Researcher: The gamma subunit of dissimilatory sulfite reductase from Thermoproteus presents aromatic rings and prolines among charged side chains. How can a nanobody cover the greasy parts while satisfying their polar neighbours?

The target is: MTSIKCPGEYRVGNATVSLDEWCFLRDPLSWNEEVAEWLAENLEGIRLTEAHWRVLRYLRSYWEKYGFCPPVKRLLMDLGVTFKDLYDLFPSGPADGACKIAGLPRPGGCV

The starting nanobody is: QVQLQESGGGLVQPGGSLRLSCAASGFTSEDDVMSWVRQAPGEGREWVSVIDYDSDEIYYVDSVKGRFTIARDNVKNTLYLLMDSLKSDDTAVYYCAKEVETPRGQTTTYWGQGTQVTVSS

Computed backbone of the complex, before any changes:
Amino acid sequence: MTSIKCPGEYRVGNATVSLDEWCFLRDPLSWNEEVAEWLAENLEGIRLTEAHWRVLRYLRSYWEKYGFCPPVKRLLMDLGVTFKDLYDLFPSGPADGACKIAGLPRPGGCV
Amino acid sequence: QVQLQESGGGLVQPGGSLRLSCAASGFTSEDDVMSWVRQAPGEGREWVSVIDYDSDEIYYVDSVKGRFTIARDNVKNTLYLLMDSLKSDDTAVYYCAKEVETPRGQTTTYWGQGTQVTVSS
């Protein structure tokens, strides 16, 4: 009840949250703001603030346009933030932190 | 395709120093970002330090500030972590990671196999 196992399925509001073995959301279209808050709290121990939401909305918009999460340098440039700003908000970084909470596919894949 | 190989770990007494190296080979980009990430047994991963290609942007987690120094040598394609004033809490497997943007704008992150650092109490 208090620990998350991946892979696994969880009920969050009216959504079913299905996580893969890396704890990424299997279906980006099942994501909503309540799911994002659940992911942040349960996977990263983060309470989402407006600063976090600014990053998450950017990531979702980027993914809608290009089909993947942006490289960190693109994120920094587009949002006008530093590495410190980003890692203070998402200690696991843009991929394993921010993109995961944004419900987006795992960057980098298996190569 | 990118391959990363860490080295330089070992057993050291508290207060000691180590230099970690990460030899990178394969695909390169002038926008890549490299990181040191550590994981202690039973714990999650912690991003220790991050550096961009030109070494203009550098991040350190608060617990290592003033003690660890990240550096990269783009001629040798090697990433370093100079670790001073080591504490038992620094005991972990240290991984090198490289985030590369492909020509299509997609991001791929490559990971090394890790090198063990043990600070005996």

Modeller: All structures and outcomes here are computed predictions, not assay results. With each chain numbered sequentially, the nanobody's CDR1, CDR2 and framework meet target helices around Lys73, Phe83 and Tyr87, while CDR3 reaches the target loops carrying Pro71 and Gly108. Each variant is compared with the parent sequence, the best nanobody so far, which changes only when I say so.

Researcher: What about tryptophan in place of Glu101 and asparagine in place of Thr108, in CDR3?

Modeller: The pair ranks lower. Glu101 forms a salt bridge with target Arg74, which tryptophan cannot do, and Thr108 rests against target Gly108. The variant has no reliable pose, leaving the cause open.

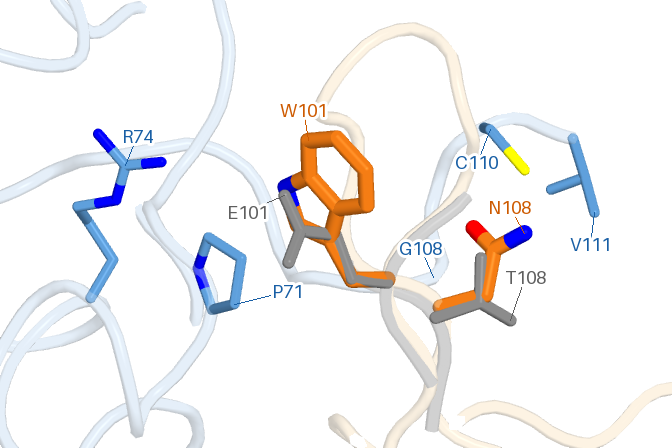
Tryptophan at 101 and asparagine at 108 near target Pro71, Arg74 and Gly108, with old side chains gray, new ones orange and target residues blue. In every panel, a dashed line is a polar contact in that particular model; the text counts only contacts that most of the models share.

Researcher: Serine in place of Arg104, with arginine in place of Gly105?

Modeller: That is predicted to be tolerated. Position 104 only grazes target Phe68 either way. Arg105 gains a hydrogen bond to target Tyr66 but approaches target Arg74, so repulsion may offset it.

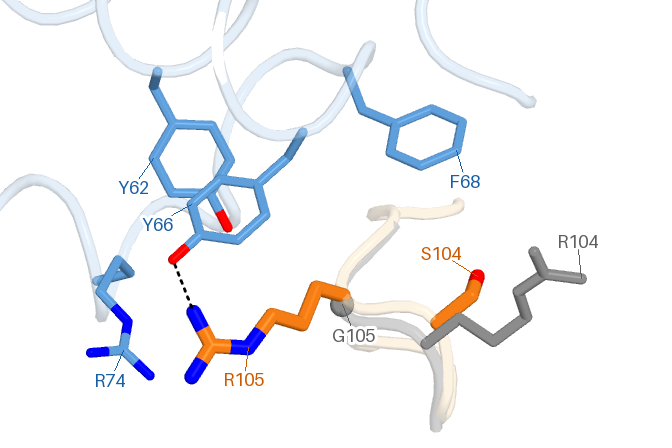
Arginine at 105 and serine at 104, with target Tyr66, Phe68 and Arg74.

Researcher: Tyrosine in place of Val33 in CDR1, with aspartate in place of Gly105?

Modeller: A large predicted loss. Val33 nestles against target Val72, Lys73 and Phe83, where a ring may not fit. The variant cannot be placed confidently, and aspartate may share the blame.

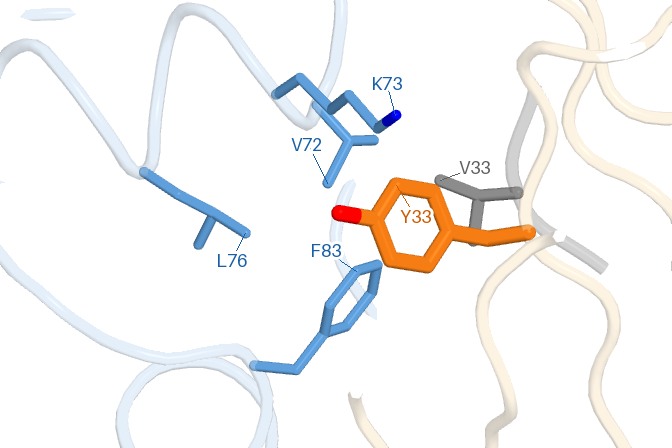
Tyrosine at 33, with target Val72, Lys73 and Phe83.

Researcher: Glutamine in place of Asp31 in CDR1, and leucine in place of Ile58 in CDR2?

Modeller: The ranking hardly moves. Before and after, these positions only brush target Lys73 and Phe83, respectively. Binder Glu101 loses its salt bridge without evident cost.

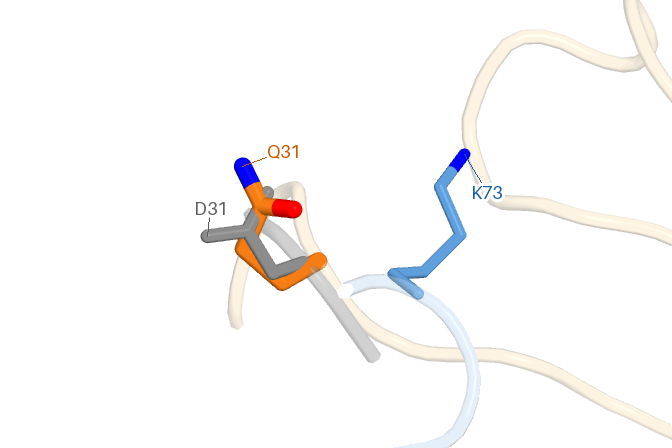
Glutamine at 31, with target Lys73.

Researcher: Phenylalanine in place of both Val50 and Gly105?

Modeller: This scores far below the parent sequence. Val50, in CDR2, already meets target Phe83 and Tyr87, and Gly105 skims target Phe68. Either new ring could crowd the interface, but no dependable pose shows which.

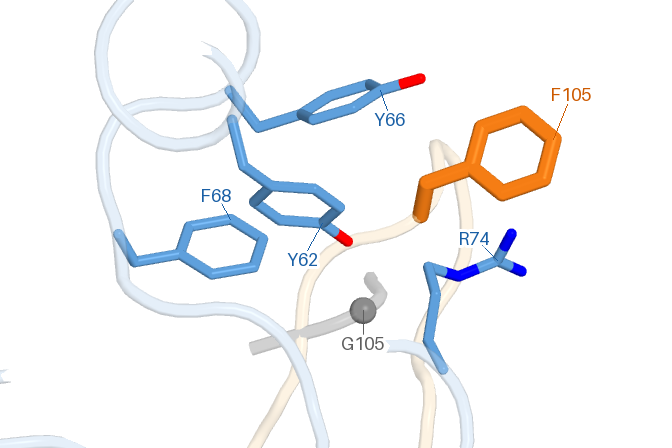
Phenylalanine at 105, with target Tyr62, Tyr66 and Phe68.

Researcher: Tyrosine in place of Glu57 in CDR2, and serine in place of Thr109 in CDR3?

Modeller: Together they are predicted to destabilize the complex greatly. Glu57 lies against target Thr82 and Phe83 and hydrogen-bonds to the latter's backbone, whereas Thr109 scarcely reaches the target. Losing that bond is a plausible cause, though the new geometry is uncertain.

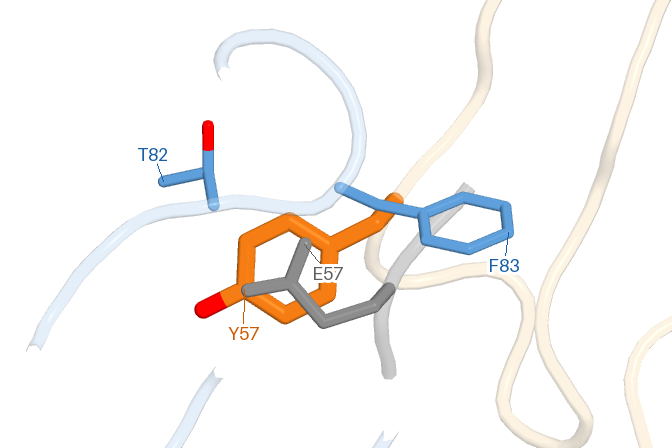
Tyrosine at 57, with target Thr82 and Phe83.

Researcher: Leucine in place of Val50, with proline in place of Thr107?

Modeller: They score about level with the parent sequence. Leucine keeps valine's aromatic partners. Proline retains the backbone hydrogen bond to target Gly108 and spreads across target Phe68 through Pro71. However, framework Arg45 loses its salt bridge to target Asp96, perhaps cancelling any benefit.

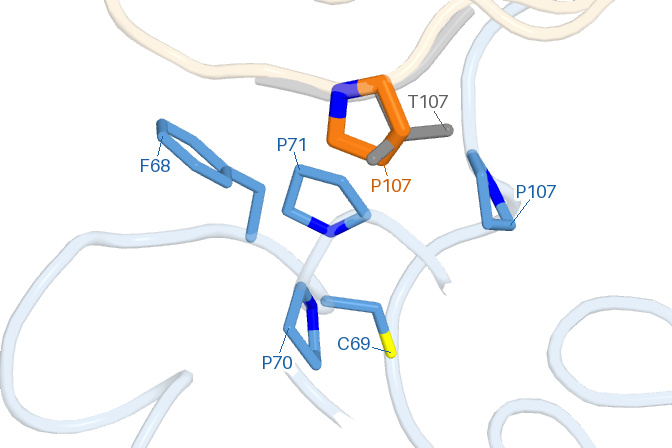
Proline at 107, with target Phe68, Cys69, Pro70 and Pro71.

Researcher: Isoleucine in place of Thr108, alone?

Modeller: It is predicted to be neutral. Its contact with target Gly108 loosens and binder Thr107 leaves target Pro71, while binder Thr109 gains a backbone hydrogen bond to that glycine, apparently an even trade.

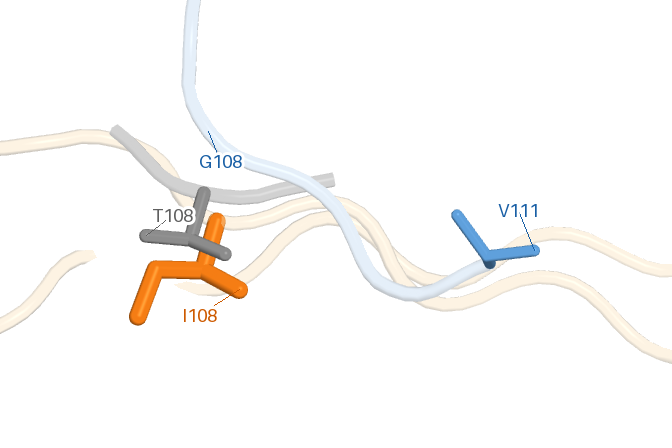
Isoleucine at 108, with target Gly108 and Val111.

Researcher: Methionine in place of both Arg104 and Thr107?

Modeller: Neither a predicted gain nor a loss. Position 104 stays peripheral. Met107 adds nonpolar contact with target Ala95 and Pro107 but gives up the backbone bond to target Gly108, which may balance out.

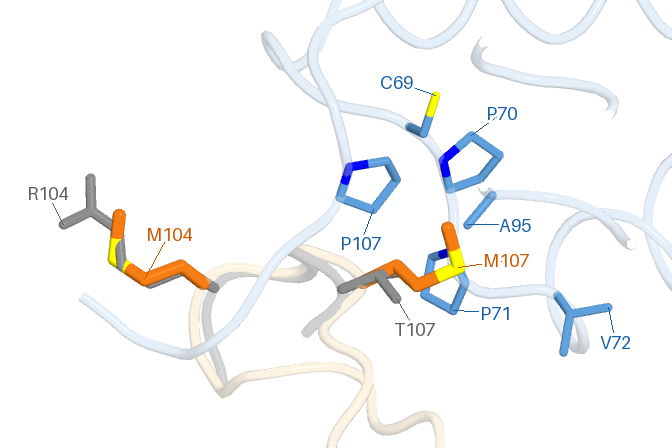
Methionines at 104 and 107, with target Pro71, Ala95 and Pro107.

Researcher: Tryptophan in place of Glu57?

Modeller: It is predicted to be damaging. No trustworthy pose emerges, but an indole cannot accept a hydrogen bond from the backbone of target Phe83 as a carboxylate can.

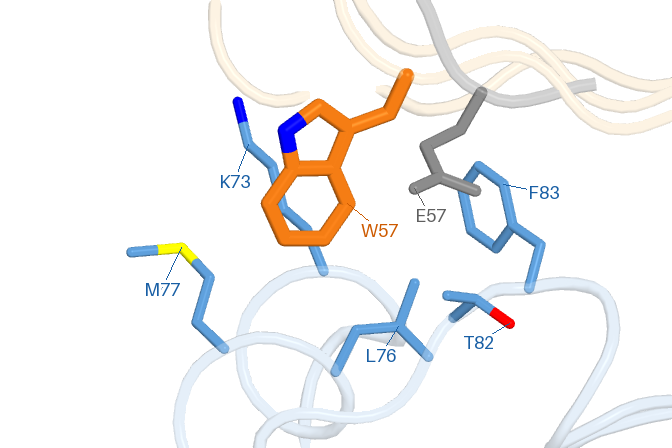
Tryptophan at 57, with target Leu76, Thr82 and Phe83.

Researcher: Leucine in place of Val33, with arginine in place of Thr109?

Modeller: This ranks far lower, with its placement unresolved. Leucine may overfill valine's space beside target Val72 and Phe83, although arginine also brings bulk and charge near target Gly108.

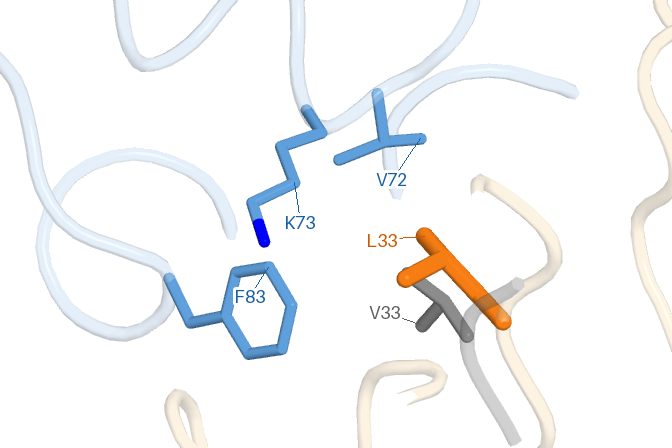
Leucine at 33, with target Val72, Lys73 and Phe83.

Researcher: Phenylalanine in place of Glu57?

Modeller: The predicted loss is large. The pose is uncertain, but this side chain has no polar atom to take over glutamate's hydrogen bond to the target backbone.

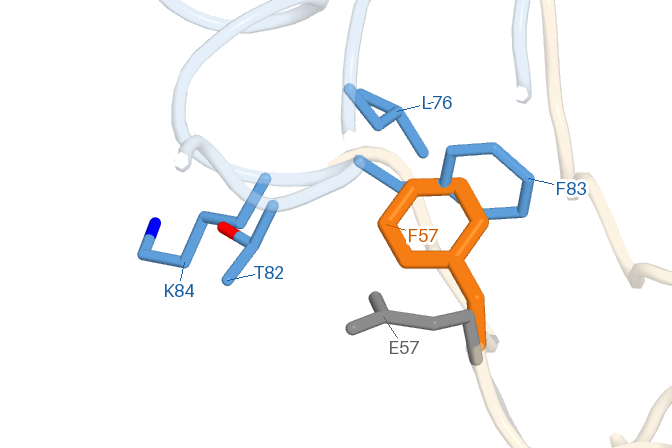
Phenylalanine at 57, overlaid on the parent sequence's pose, with target Thr82 and Phe83.

Researcher: Isoleucine in place of Thr109?

Modeller: It ranks higher and becomes the parent sequence. Its light contact shifts from target Gly108 to target Ala95 and Pro107, and binder Thr107 also settles against that proline. A better nonpolar fit may explain this, even though binder Glu101 loses its salt bridge.

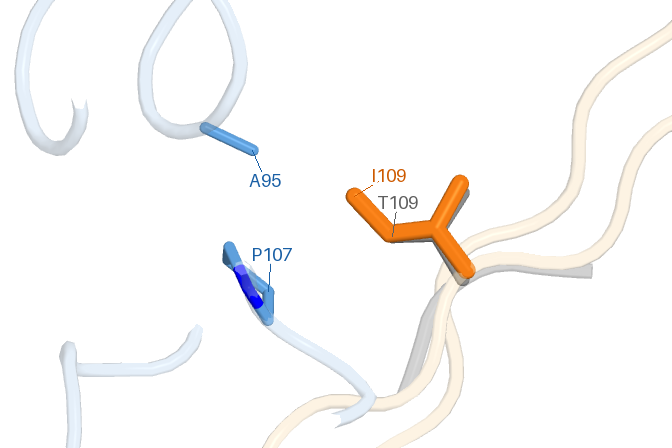
Isoleucine at 109, with target Ala95 and Pro107.

Researcher: Leucine in place of Val33, by itself?

Modeller: That is predicted to destabilize the complex severely, leaving no convincing pose. Since every enlargement here fares badly, I infer that target Val72, Lys73 and Phe83 leave little room beyond valine.

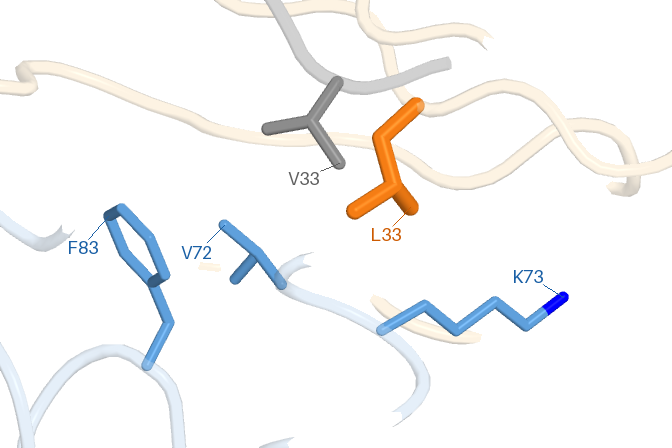
Leucine at 33, with target Val72, Lys73 and Phe83.

Researcher: Asparagine in place of Asp31, with isoleucine in place of Thr108?

Modeller: The pair is predicted to be advantageous, and both mutations carry forward. The contacts do not explain why: position 31 still grazes target Lys73, and 108 still lies against target Gly108. Ile108 alone is neutral in the starting sequence, so neither mutation earns sole credit.

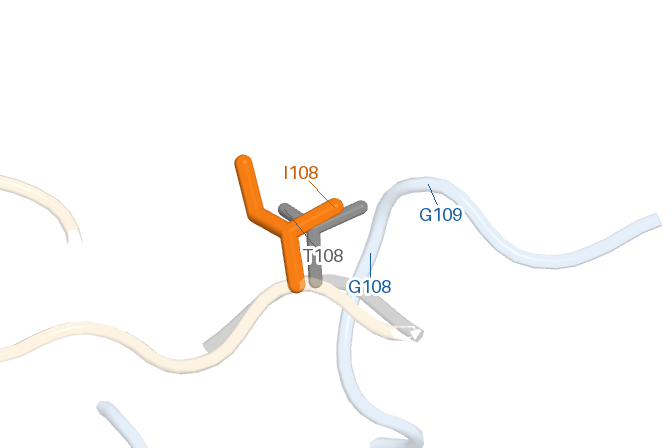
Isoleucine at 108, with target Gly108 and Gly109.

Researcher: Leucine in place of both Val50 and Ile108?

Modeller: This scores below the parent sequence. Leu50 keeps target Phe83 and Tyr87, Leu108 additionally reaches target Gly109, and binder Glu101 regains its salt bridge, so the contacts leave the loss unexplained.

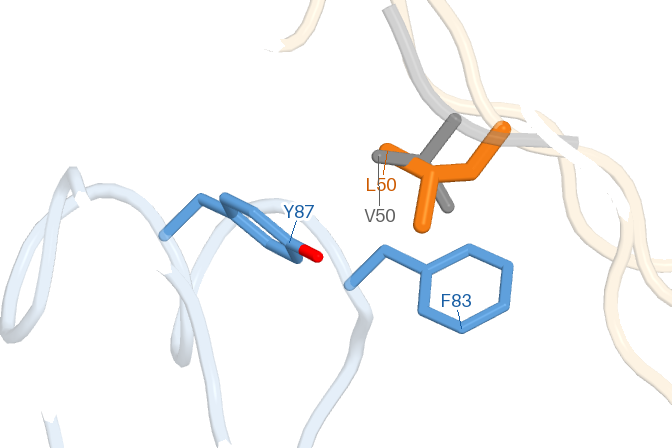
Leucine at 50, with target Phe83 and Tyr87.

Researcher: And only leucine in place of Val50?

Modeller: It ranks far lower. Leucine meets the same rings, but binder Trp47 loses target Ser92 and Asp96, and binder Asp52 loses target Phe83. The longer side chain may displace its neighbours, though its tolerance alongside binder Pro107 suggests the cost depends on context.

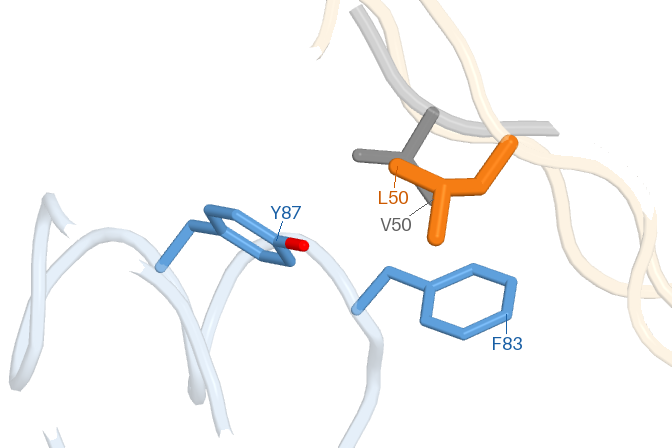
Leucine at 50, with target Phe83 and Tyr87.

Researcher: Leucine in place of Glu57?

Modeller: It is predicted to be highly damaging. Leucine still touches target Phe83 but loses the backbone hydrogen bond and the contact with target Thr82. Nonpolar contact alone seems insufficient here.

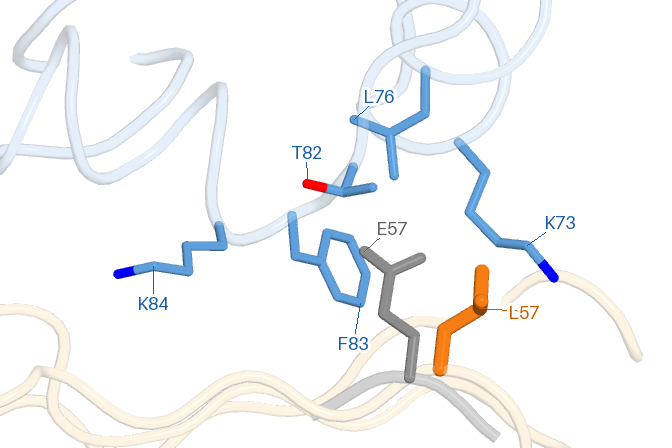
Leucine at 57, with target Thr82 and Phe83.

Researcher: Aspartate in place of Glu57, with methionine in place of Tyr59?

Modeller: A predicted gain, and both are kept. The shorter carboxylate preserves the backbone bond, while flexible methionine covers target Phe83, Lys84 and Tyr87 as tyrosine does. Framework Asp62 gains a salt bridge to target Lys84, and binder Tyr110 meets target Cys110, though binder Ile108 leaves target Gly108. The new contacts may help, but the mutations' effects cannot be separated.

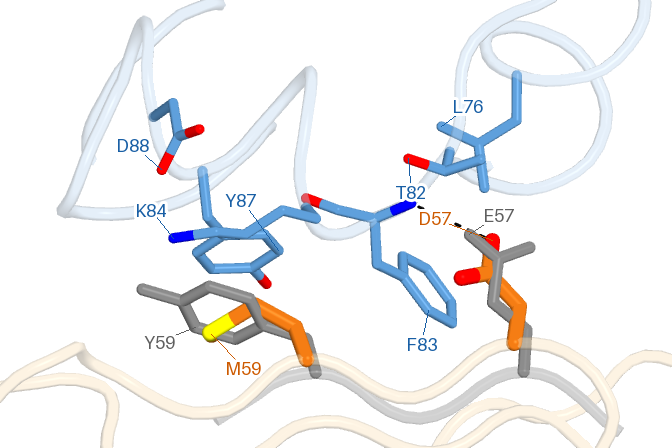
Aspartate at 57 and methionine at 59, with target Thr82, Phe83, Lys84 and Tyr87.

Researcher: Which sequence ranks highest overall?

Modeller: The one carrying Asn31, Asp57, Met59, Ile108 and Ile109. It scores far above the start, with a moderately confident predicted interface: QVQLQESGGGLVQPGGSLRLSCAASGFTSENDVMSWVRQAPGEGREWVSVIDYDSDDIMYVDSVKGRFTIARDNVKNTLYLLMDSLKSDDTAVYYCAKEVETPRGQTIIYWGQGTQVTVSS

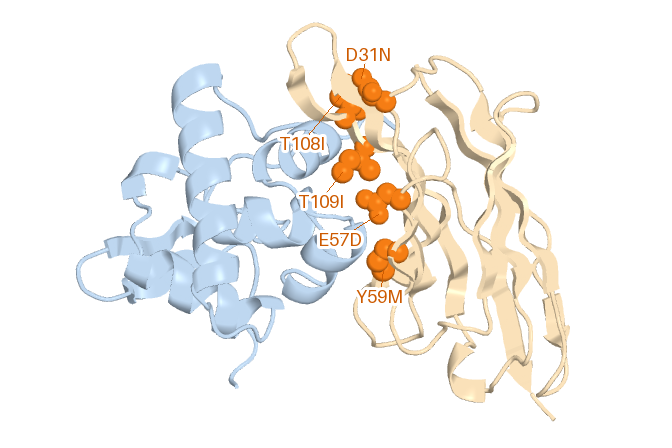
The whole final complex, target pale blue and binder pale orange, with side chains that differ from the start as orange spheres.

Researcher: What does this target want from a binder?

Modeller: The predictions favor nonpolar cover for target Phe83 and Tyr87, supplied by compact valines at binder positions 33 and 50, with Trp47 and Met59. Position 57 prefers a carboxylate that hydrogen-bonds to the target backbone. Around these, binder Arg45, Asp52 and Asp62 pair with target Asp96, Lys73 and Lys84, respectively.

In CDR3, they favor isoleucine at 109 and hydrogen bonds to the target backbone, made in the final model by Glu99, Thr107 and the main chain of Ile109. Positions 104 and 107 tolerate some variety, and the Glu101 salt bridge appears dispensable. The predictions argue against enlarging Val33 or Val50, and against aromatic or purely hydrophobic side chains at 57.